The site on this NIL domain-containing protein from Zeaxanthinibacter posed a mixed chemical problem: greasy side chains lay among acidic and basic ones, so an antibody had to cover hydrophobic surface without stranding a charge. All the complexes here were modeled, and every binding outcome is a prediction, not a measurement.

Target sequence: MKVLAHVKDFSSISDKMKIQRNLSKIMNVRILDSDLHTQALTILCGNEFALEQAIRELDRIGLPATFQVLNGQKRSSERSPQPVI

Starting antibody Fv: VH: EVQLQESGPSLVKPSQTLSLTCSVTGDSITRDYWSWIRKFPGNKLEYMGYISNSGNTYYHPSLKSRISITRDTSKNQHYLQLSSVTTEDTATYYCANLSGDYWGEGTLVTVSA VL: DIVLTQSPATLSVTPGDSVSLSCRASQSVAQLLHWYQQKSHESPRLLIKYASTSESGIPSRFSGSGSGTDFTLSINSVETEDFGMYFCQQSFSQSYTFGGGTKLEIK

Modelled complex:
Amino acid sequence: MKVLAHVKDFSSISDKMKIQRNLSKIMNVRILDSDLHTQALTILCGNEFALEQAIRELDRIGLPATFQVLNGQKRSSERSPQPVI
Amino acid sequence: EVQLQESGPSLVKPSQTLSLTCSVTGDSITRDYWSWIRKFPGNKLEYMGYISNSGNTYYHPSLKSRISITRDTSKNQHYLQLSSVTTEDTATYYCANLSGDYWGEGTLVTVSA
Amino acid sequence: DIVLTQSPATLSVTPGDSVSLSCRASQSVAQLLHWYQQKSHESPRLLIKYASTSESGIPSRFSGSGSGTDFTLSINSVETEDFGMYFCQQSFSQSYTFGGGTKLEIK
């Protein structure tokens, strides 16, 4: 599942490094993009459990996010076979 | 379509081990997380734990000393064991895949002398 | 554990009324708050995921709102099939918890 997160307190390169460092430790979470100017974070989660861990971790490090799950389909797989069109 | 079915004894004596089976059809249990939830008299729901796609388990801390969740991937089944039961463990037990919103029908287990 | 407090415990309404059900968390759960319906003799059914995202096949009269600690499930123009129990559930903690439920019943 692809998730677009808005991190309102994401305001520095230090914050970007903090996000990268802490989310990279979570199994089945991959950062696809982070944009300091829009305060946007795009992540790929292998399942809903991975999303929960990512949101929990962002809150723990003081960078809480609101988010929207893109493409809205129920998906549960390590394979993440999302077609690109 | 994913379907789940709980099975096991409906009556268990105090101090015994409650053992339930969840049979899954329509998907492999190695592809997702599978949970046990129970509903007490009075409509209180309690999350008990899960078994992951890789076979790792999580147990709610209130149950951690008494609960075991296991699986047999060749039968596409997962199992709940709850040891040292008391009358307070009387509940309807559900197996579920929460991410897909697939639930079994539930099975009432009564703990009574 | 994160305690979810649902109010009211019972809500008596006439079909056609619009209602709101409250869920309050003892600490922030971000948007990781979900709403289930359980009718008599049925398994729970997911209505709303992530505070405000409706599940596929859920009537548009159901909607959710909130973030952090205060959440609301709204039902516009209650239908007779909507009577039953409603539970909130948080997945912010790995130790998932459910609220005590709200019973929606006919007046």
């Amino acid at each position: 599942m692809k998730v677009l997160a808005h991190v309102k307190d994401f305001s520095s390169i230090s914050d970007k490094m903090k996000i990268q460092r802490n989310l990279s430790k979570i199994m089945n979470v991959r950062i696809l993009d982070s944009d300091l100017h829009t305060q946007a974070l795009t992540i790929l989660c292998g399942n809903e459990f991975a999303l929960e861990q990512a949101i929990r971790e962002l809150d723990r490090i003081g960078l809480p996010a609101t988010f929207q799950v893109l493409n809205g389909q129920k998906r549960s797989s390590e394979r993440s076979p999302q077609p690109v069109i | 379509e994913v379907q789940l079915q709980e099975s096991g004894p409906s009556l268990v004596k105090p101090s015994q081990t409650l053992s339930l089976t969840c049979s899954v059809t329509g998907d492999s249990i190695t592809r997702d997380y599978w949970s046990w939830i129970r509903k007490f008299p009075g409509n209180k729901l309690e999350y008990m734990g899960y078994i992951s796609n890789s076979g790792n388990t999580y147990y709610h801390p209130s149950l951690k000393s008494r609960i075991s969740i296991t699986r047999d991937t060749s039968k596409n089944q997962h199992y709940l064991q709850l040891s040292s039961v008391t009358t307070e463990d009387t509940a309807t037990y559900y197996c579920a895949n929460l991410s897909g919103d697939y639930w079994g029908e539930g099975t009432l287990v009564t703990v009574s002398a | 554990d994160i305690v979810l407090t649902q109010s009211p415990a019972t809500l008596s309404v006439t079909p056609g009324d619009s209602v709101s059900l409250s869920c309050r968390a003892s600490q922030s759960v971000a948007q990781l708050l979900h709403w289930y319906q359980q009718k008599s003799h049925e398994s729970p059914r997911l209505l709303i995921k992530y505070a405000s995202t409706s599940e596929s096949g859920i009537p548009s009269r159901f909607s959710g709102s909130g973030s952090g600690t205060d959440f609301t499930l709204s039902i516009n123009s209650v239908e007779t099939e909507d009577f039953g129990m409603y539970f909130c559930q948080q997945s912010f903690s790995q130790s998932y918890t459910f609220g005590g439920g709200t019973k929606l019943e006919i007046k």

Antibody residues are marked HC (heavy chain) or LC (light chain), and unmarked residues are the target's. Numbering is sequential along each chain.

## Variant 1: HC S99G

HC Ser99, in CDR-H3, only grazed Glu48, Lys74 and Ser76. With glycine there, computed binding was essentially unchanged, and the starting antibody remained the working design. The pose shifted, leaving a marginal contact with Glu48. The hydroxyl had apparently contributed little.

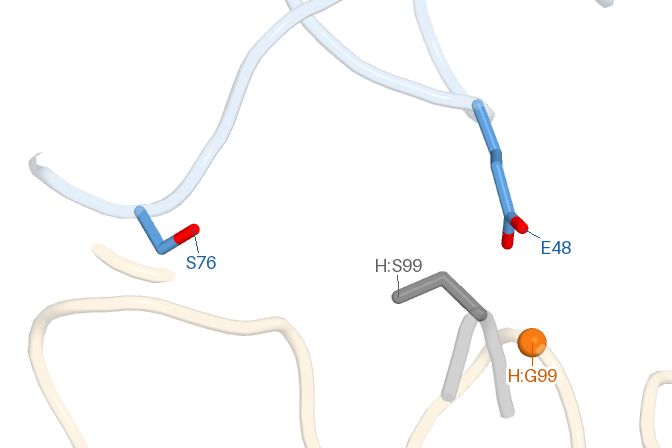
HC S99G beside Glu48 and Ser76, with the old side chain gray, the new one orange and target residues blue. In every panel, a dashed line is a polar contact in that particular model; a bond that most other predictions lack is treated as absent in the text.

## Variant 2: LC F92V

LC Phe92, in CDR-L3, lay against helical Arg56 and Asp59, its backbone hydrogen-bonded to Arg56. The valine variant was predicted to bind far more weakly and was dropped. No reliable pose emerged, but a short, branched side chain probably could not replace the ring's broad surface.

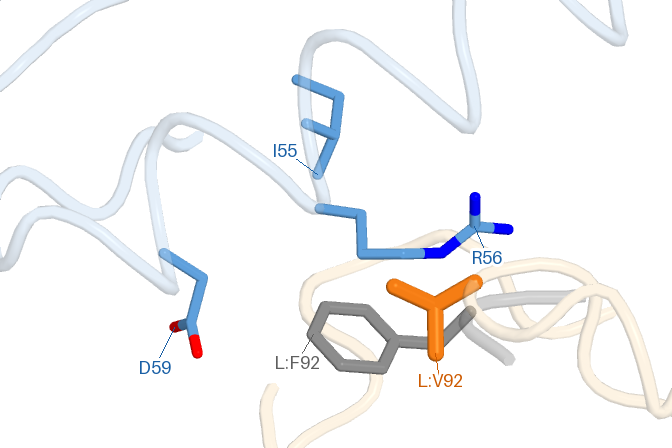
LC F92V overlaid on the earlier pose, near Ile55, Arg56 and Asp59.

## Variant 3: HC Y50M, N56G, S99G and LC Q94N

In CDR-H2, HC Tyr50 brushed Phe49 and HC Asn56 made no lasting contact. HC Ser99 was peripheral, and LC Gln94 just reached Phe49 and Arg56. Predicted affinity was higher, and this became the working design.

In a shifted pose, HC Met50, HC Tyr58 and LC Asn94 all packed against Phe49, and the asparagine hydrogen-bonded to Arg56. Neither glycine added a contact. Better enclosure of Phe49 was a plausible cause, though no single mutation could be credited.

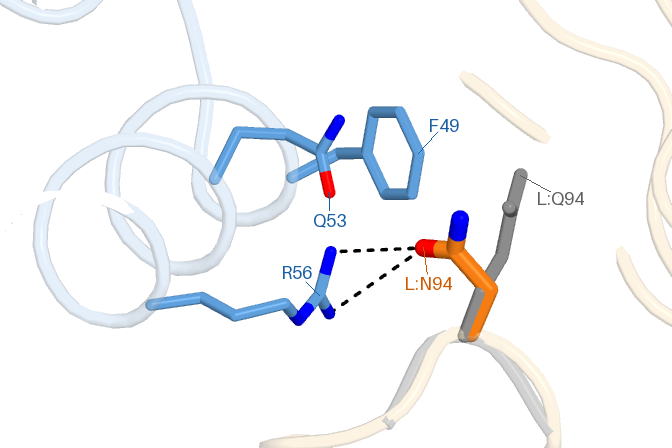
LC Q94N with Phe49, Gln53 and Arg56.

## Variant 4: LC S91D

LC Ser91 nestled against Glu52 and hydrogen-bonded to it, while its backbone bonded to Arg56. Aspartate sent computed binding sharply down and was rejected. The complex could not be modeled with confidence; most likely, trading a hydrogen-bond donor for a carboxylate repelled Glu52.

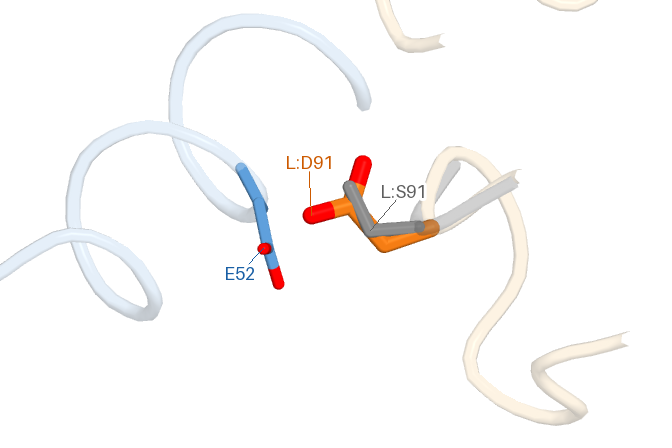
LC S91D overlaid on the earlier pose, beside Glu52.

## Variant 5: HC Y33P, Y58F, G99F and LC Y96E

HC Tyr33 and HC Tyr58 rested on Phe49, HC Gly99 skimmed Glu48, and LC Tyr96 packed against and hydrogen-bonded to Glu52. The variant came out far behind in the prediction and was discarded. Without a dependable pose, blame was hard to assign, but losing a ring beside Phe49 and putting an acid near Glu52 were both suspects.

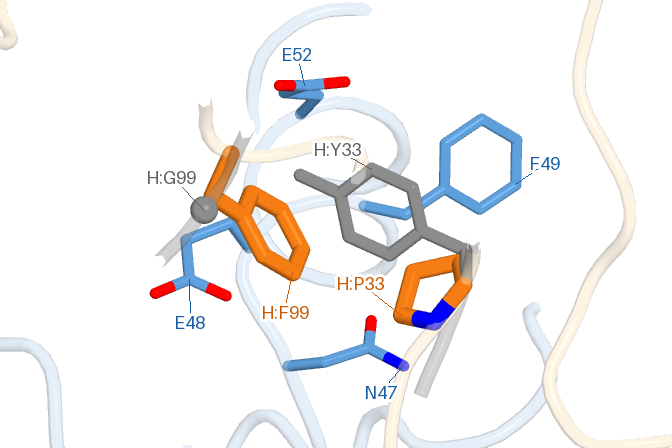
HC Y33P and G99F overlaid on the earlier pose, with Asn47, Glu48, Phe49 and Glu52.

## Variant 6: LC Y50V and N94A

LC Tyr50, in CDR-L2, covered Leu51, Phe67 and Val69, while LC Asn94 engaged Phe49 and Arg56. Together the mutations were predicted to impair binding severely, and neither was kept. The binding mode became uncertain. Shrinking both residues presumably exposed hydrophobic surface and sacrificed the Arg56 hydrogen bond.

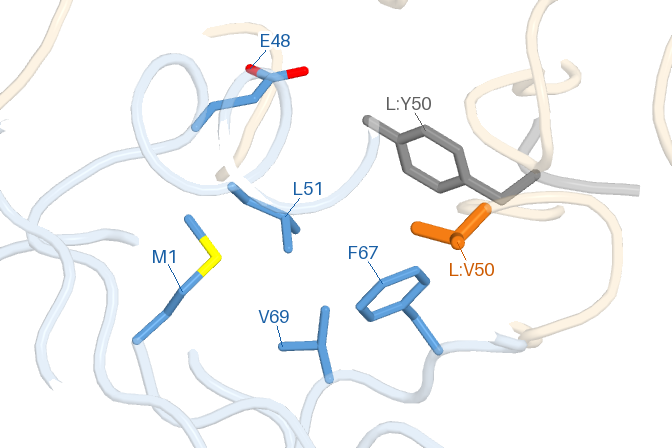
LC Y50V with Met1, Glu48, Leu51, Phe67 and Val69.

## Variant 7: LC L32F

LC Leu32, in CDR-L1, sat among Glu52, Ile55 and Phe67, where helix met strand. With phenylalanine, predicted affinity was much lower, so leucine stayed. No convincing pose was found. The space probably suited a compact aliphatic group and could not take a larger, rigid ring.

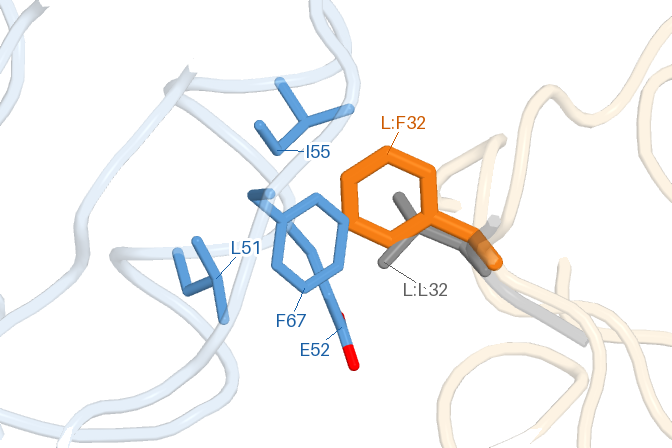
LC L32F overlaid on the earlier pose, among Leu51, Glu52, Ile55 and Phe67.

## Variant 8: HC D101T

HC Asp101, in CDR-H3, had no persistent target contact. The threonine variant was predicted to bind more tightly and became the working design.

Threonine made no lasting contact either, but the pose moved: HC Tyr33 reached Asn47, and HC Leu98 packed against Glu48 and Phe49. The effect seemed indirect, perhaps from reshaping the loop or removing negative charge near an acidic helix.

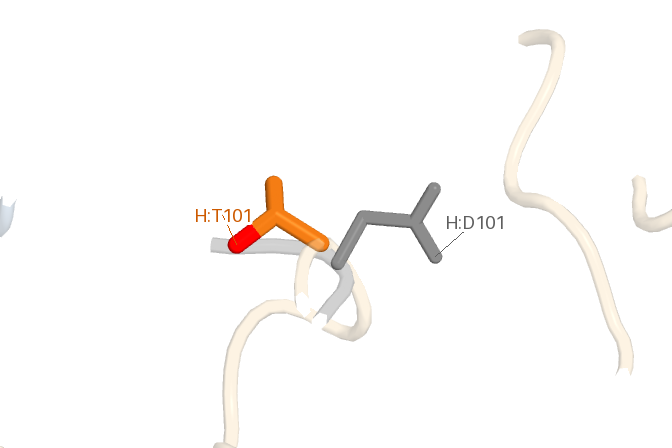
HC D101T with the old binder overlaid on the new pose and no target residue close enough to draw.

## Variant 9: HC D32N and LC T53Q

HC Asp32, in CDR-H1, lay near the like-charged Glu48, and LC Thr53, in CDR-L2, had no steady partner. Computed binding went up, and both mutations entered the working design.

HC Asn32 removed the charge clash without forming a contact. In the adjusted pose, LC Gln53 lay on Gln68 and Val69 and hydrogen-bonded to the Val69 backbone, while LC Tyr50 reached Met1. Relieved repulsion, a new grip on the strand, or both could explain the gain.

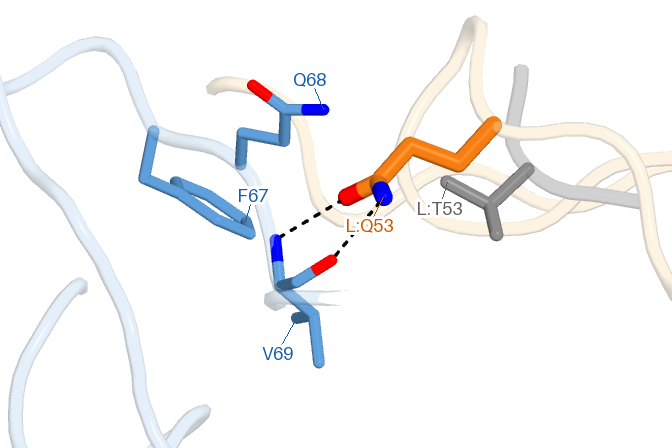
LC T53Q with Phe67, Gln68 and Val69.

## Variant 10: HC Y102V and LC Q53N

HC Tyr102 lightly touched Ser77 and Glu78, and LC Gln53 held the strand at Gln68 and Val69. Predicted affinity stayed about level, leaving the working design unchanged.

The pose shifted, HC Val102 made no steady contact, the shorter LC Asn53 only brushed Val69, and LC Tyr50 lost Met1. Unless the mutations offset each other, the strand hydrogen bond mattered less than its appearance suggested.

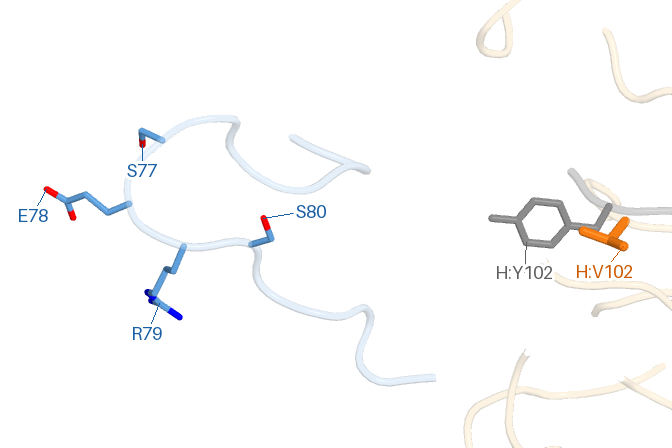
HC Y102V with Ser77, Glu78, Arg79 and Ser80.

## Variant 11: HC D27T

HC Asp27, in CDR-H1, did not engage the target. Threonine made no appreciable difference to computed binding and was not adopted. It found no partner either, and LC Tyr50 slipped off Met1. Removing an acid evidently did not help everywhere.

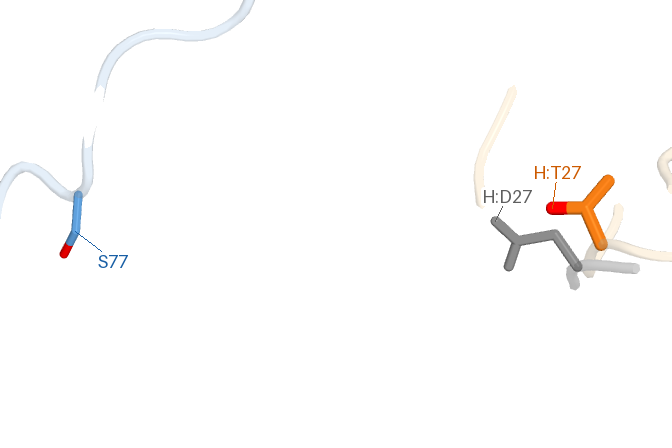
HC D27T near Ser77.

## Variant 12: LC A30I, Q31V, F92Y and N94W

LC Ala30 grazed Ile55, and LC Gln31 lay on Thr66 and Phe67, bonding to the latter's backbone. LC Phe92 covered Arg56 and Asp59, while LC Asn94 touched Phe49 and now hydrogen-bonded to both Gln53 and Arg56 of the target. The variant was predicted to bind much more weakly and was set aside.

In the displaced pose, LC Ile30 gained Asp59, but LC Tyr92 lost it. LC Val31 kept only its Phe67 packing, and LC Trp94 hardly touched Phe49 or Arg56. LC Tyr50 and LC Gln53 also shed contacts. Added hydrophobic bulk apparently could not replace well-placed amides.

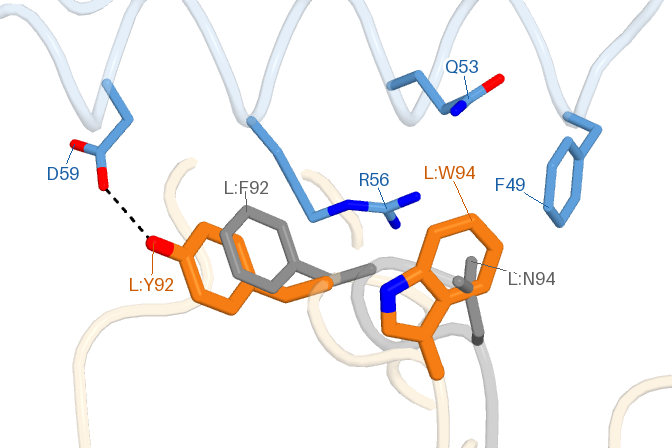
LC N94W and F92Y with Phe49, Gln53, Arg56 and Asp59.

## Variant 13: HC L98I and LC S56G

HC Leu98 leaned on Phe49, and LC Ser56 had no regular contact. The pair came out roughly even in the prediction and was not retained. HC Ile98 touched both Glu48 and Phe49, and LC Gly56 remained unengaged, while LC Tyr50 lost Met1 and LC Gln53 stopped packing on Val69. Either aliphatic isomer seemed adequate beside Phe49.

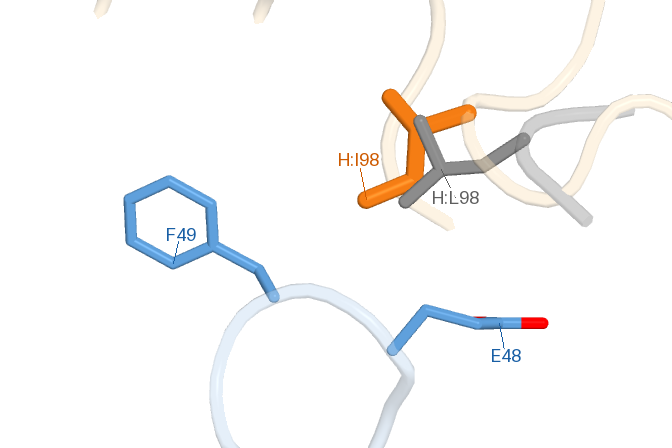
HC L98I with Glu48 and Phe49.

## Variant 14: HC N97R, G99R and LC Y50L, N94K

HC Asn97 had no stable contact, and HC Gly99 skimmed Glu48. LC Tyr50 spanned Met1, Leu51, Phe67 and Val69, and LC Asn94 engaged Phe49, Gln53 and Arg56. Computed binding fell steeply, and the working design stood.

HC Arg99 formed salt bridges with Glu48 and Glu52 in a shifted pose, while HC Arg97 found no partner. LC Leu50 only grazed Leu51 and Ile55, and LC Lys94 barely reached Phe49. LC Ser91 regained a backbone bond to Arg56 but stopped packing on Glu52, and LC Gln53 released Val69. The lost packing and hydrogen bonds probably outweighed the salt bridges.

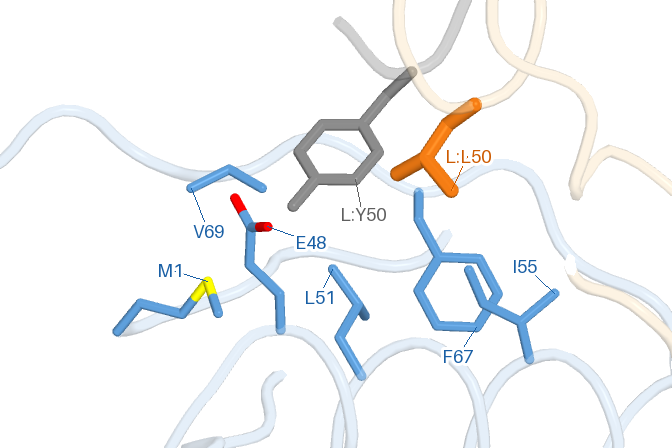
LC Y50L with Met1, Glu48, Leu51, Ile55, Phe67 and Val69.

## Variant 15: HC G99A and LC Y96W

HC Gly99 scarcely touched Glu48, whereas LC Tyr96 both packed against Glu52 and hydrogen-bonded to it. Predicted affinity was far lower, and both mutations were rejected.

HC Ala99 packed on Glu48, and LC Trp96 kept the Glu52 packing without the hydrogen bond. Light-chain contacts with Met1, Phe49 and Gln68 disappeared. Depriving the carboxylate of a donor was a likely cost, though the alanine could have contributed.

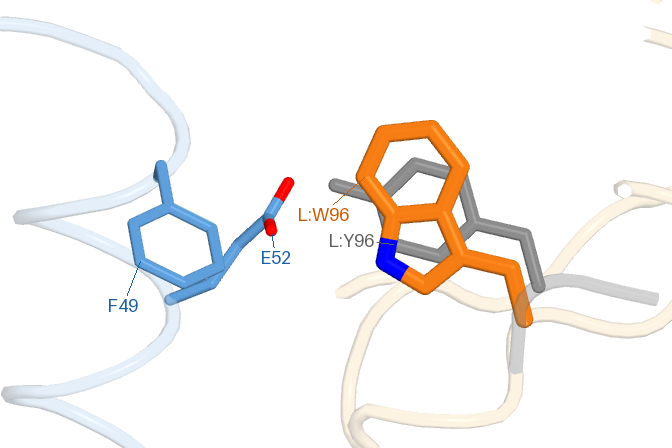
LC Y96W with Phe49 and Glu52.

## Variant 16: HC D27E and LC Y50F, S56K, Y96T

HC Asp27 and LC Ser56 lacked steady contacts, while LC Tyr50 covered the hydrophobic patch and LC Tyr96 held Glu52. This combination was predicted to impair binding greatly and was dropped. It gave no trustworthy pose. Threonine was probably too short to reach Glu52, but the cost of removing the LC Tyr50 hydroxyl could not be separated out.

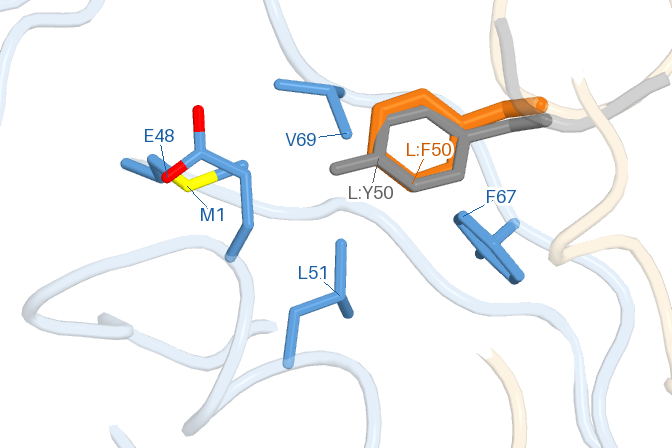
LC Y50F overlaid on the earlier pose, with Met1, Glu48, Leu51, Phe67 and Val69.

## The final design

Variant 9 was the best overall, carrying HC D32N, Y50M, N56G, S99G and D101T with LC T53Q and Q94N. It was predicted to bind far more tightly than the starting antibody, with a confidently modeled interface that also included a salt bridge from framework HC Glu1 to Arg79.

Final sequences: VH: EVQLQESGPSLVKPSQTLSLTCSVTGDSITRNYWSWIRKFPGNKLEYMGMISNSGGTYYHPSLKSRISITRDTSKNQHYLQLSSVTTEDTATYYCANLGGTYWGEGTLVTVSA VL: DIVLTQSPATLSVTPGDSVSLSCRASQSVAQLLHWYQQKSHESPRLLIKYASQSESGIPSRFSGSGSGTDFTLSINSVETEDFGMYFCQQSFSNSYTFGGGTKLEIK

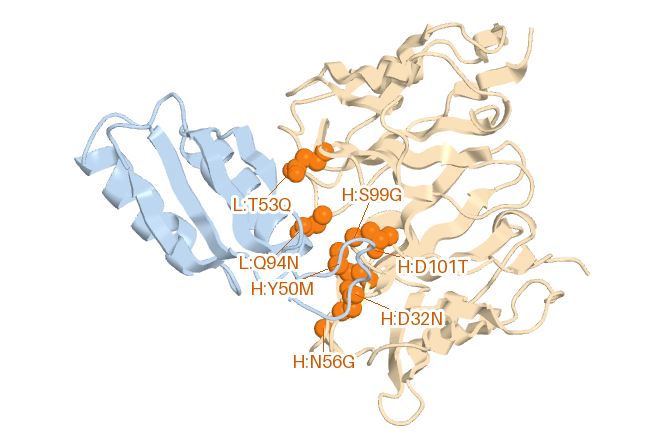
The final complex, with the target pale blue, the binder pale orange and side chains differing from the start as orange spheres.

The predictions favored a light chain gripping both helix and strand. Glu52 was best served by neutral hydroxyl donors, LC Ser91 and LC Tyr96, and Arg56 by the ring of LC Phe92 and the small amide of LC Asn94. Toward the strand, the preferred arrangement was a compact leucine at LC 32, tyrosine at LC 50 over the hydrophobic patch, and glutamine at LC 31 bonding to the backbone. Support for LC 31, 50, 94 and 96 came only from combined mutations.

On the heavy chain, the models favored surrounding Phe49 with HC Tyr33, HC Met50 and an aliphatic residue at HC 98, with neutral side chains at HC 32 and 101 and a small one at HC 99. They argued against placing acids near Glu48 or Glu52, enlarging LC Leu32, shrinking the contacting aromatics, or giving up fitted packing and hydrogen bonds for extra bulk or salt bridges.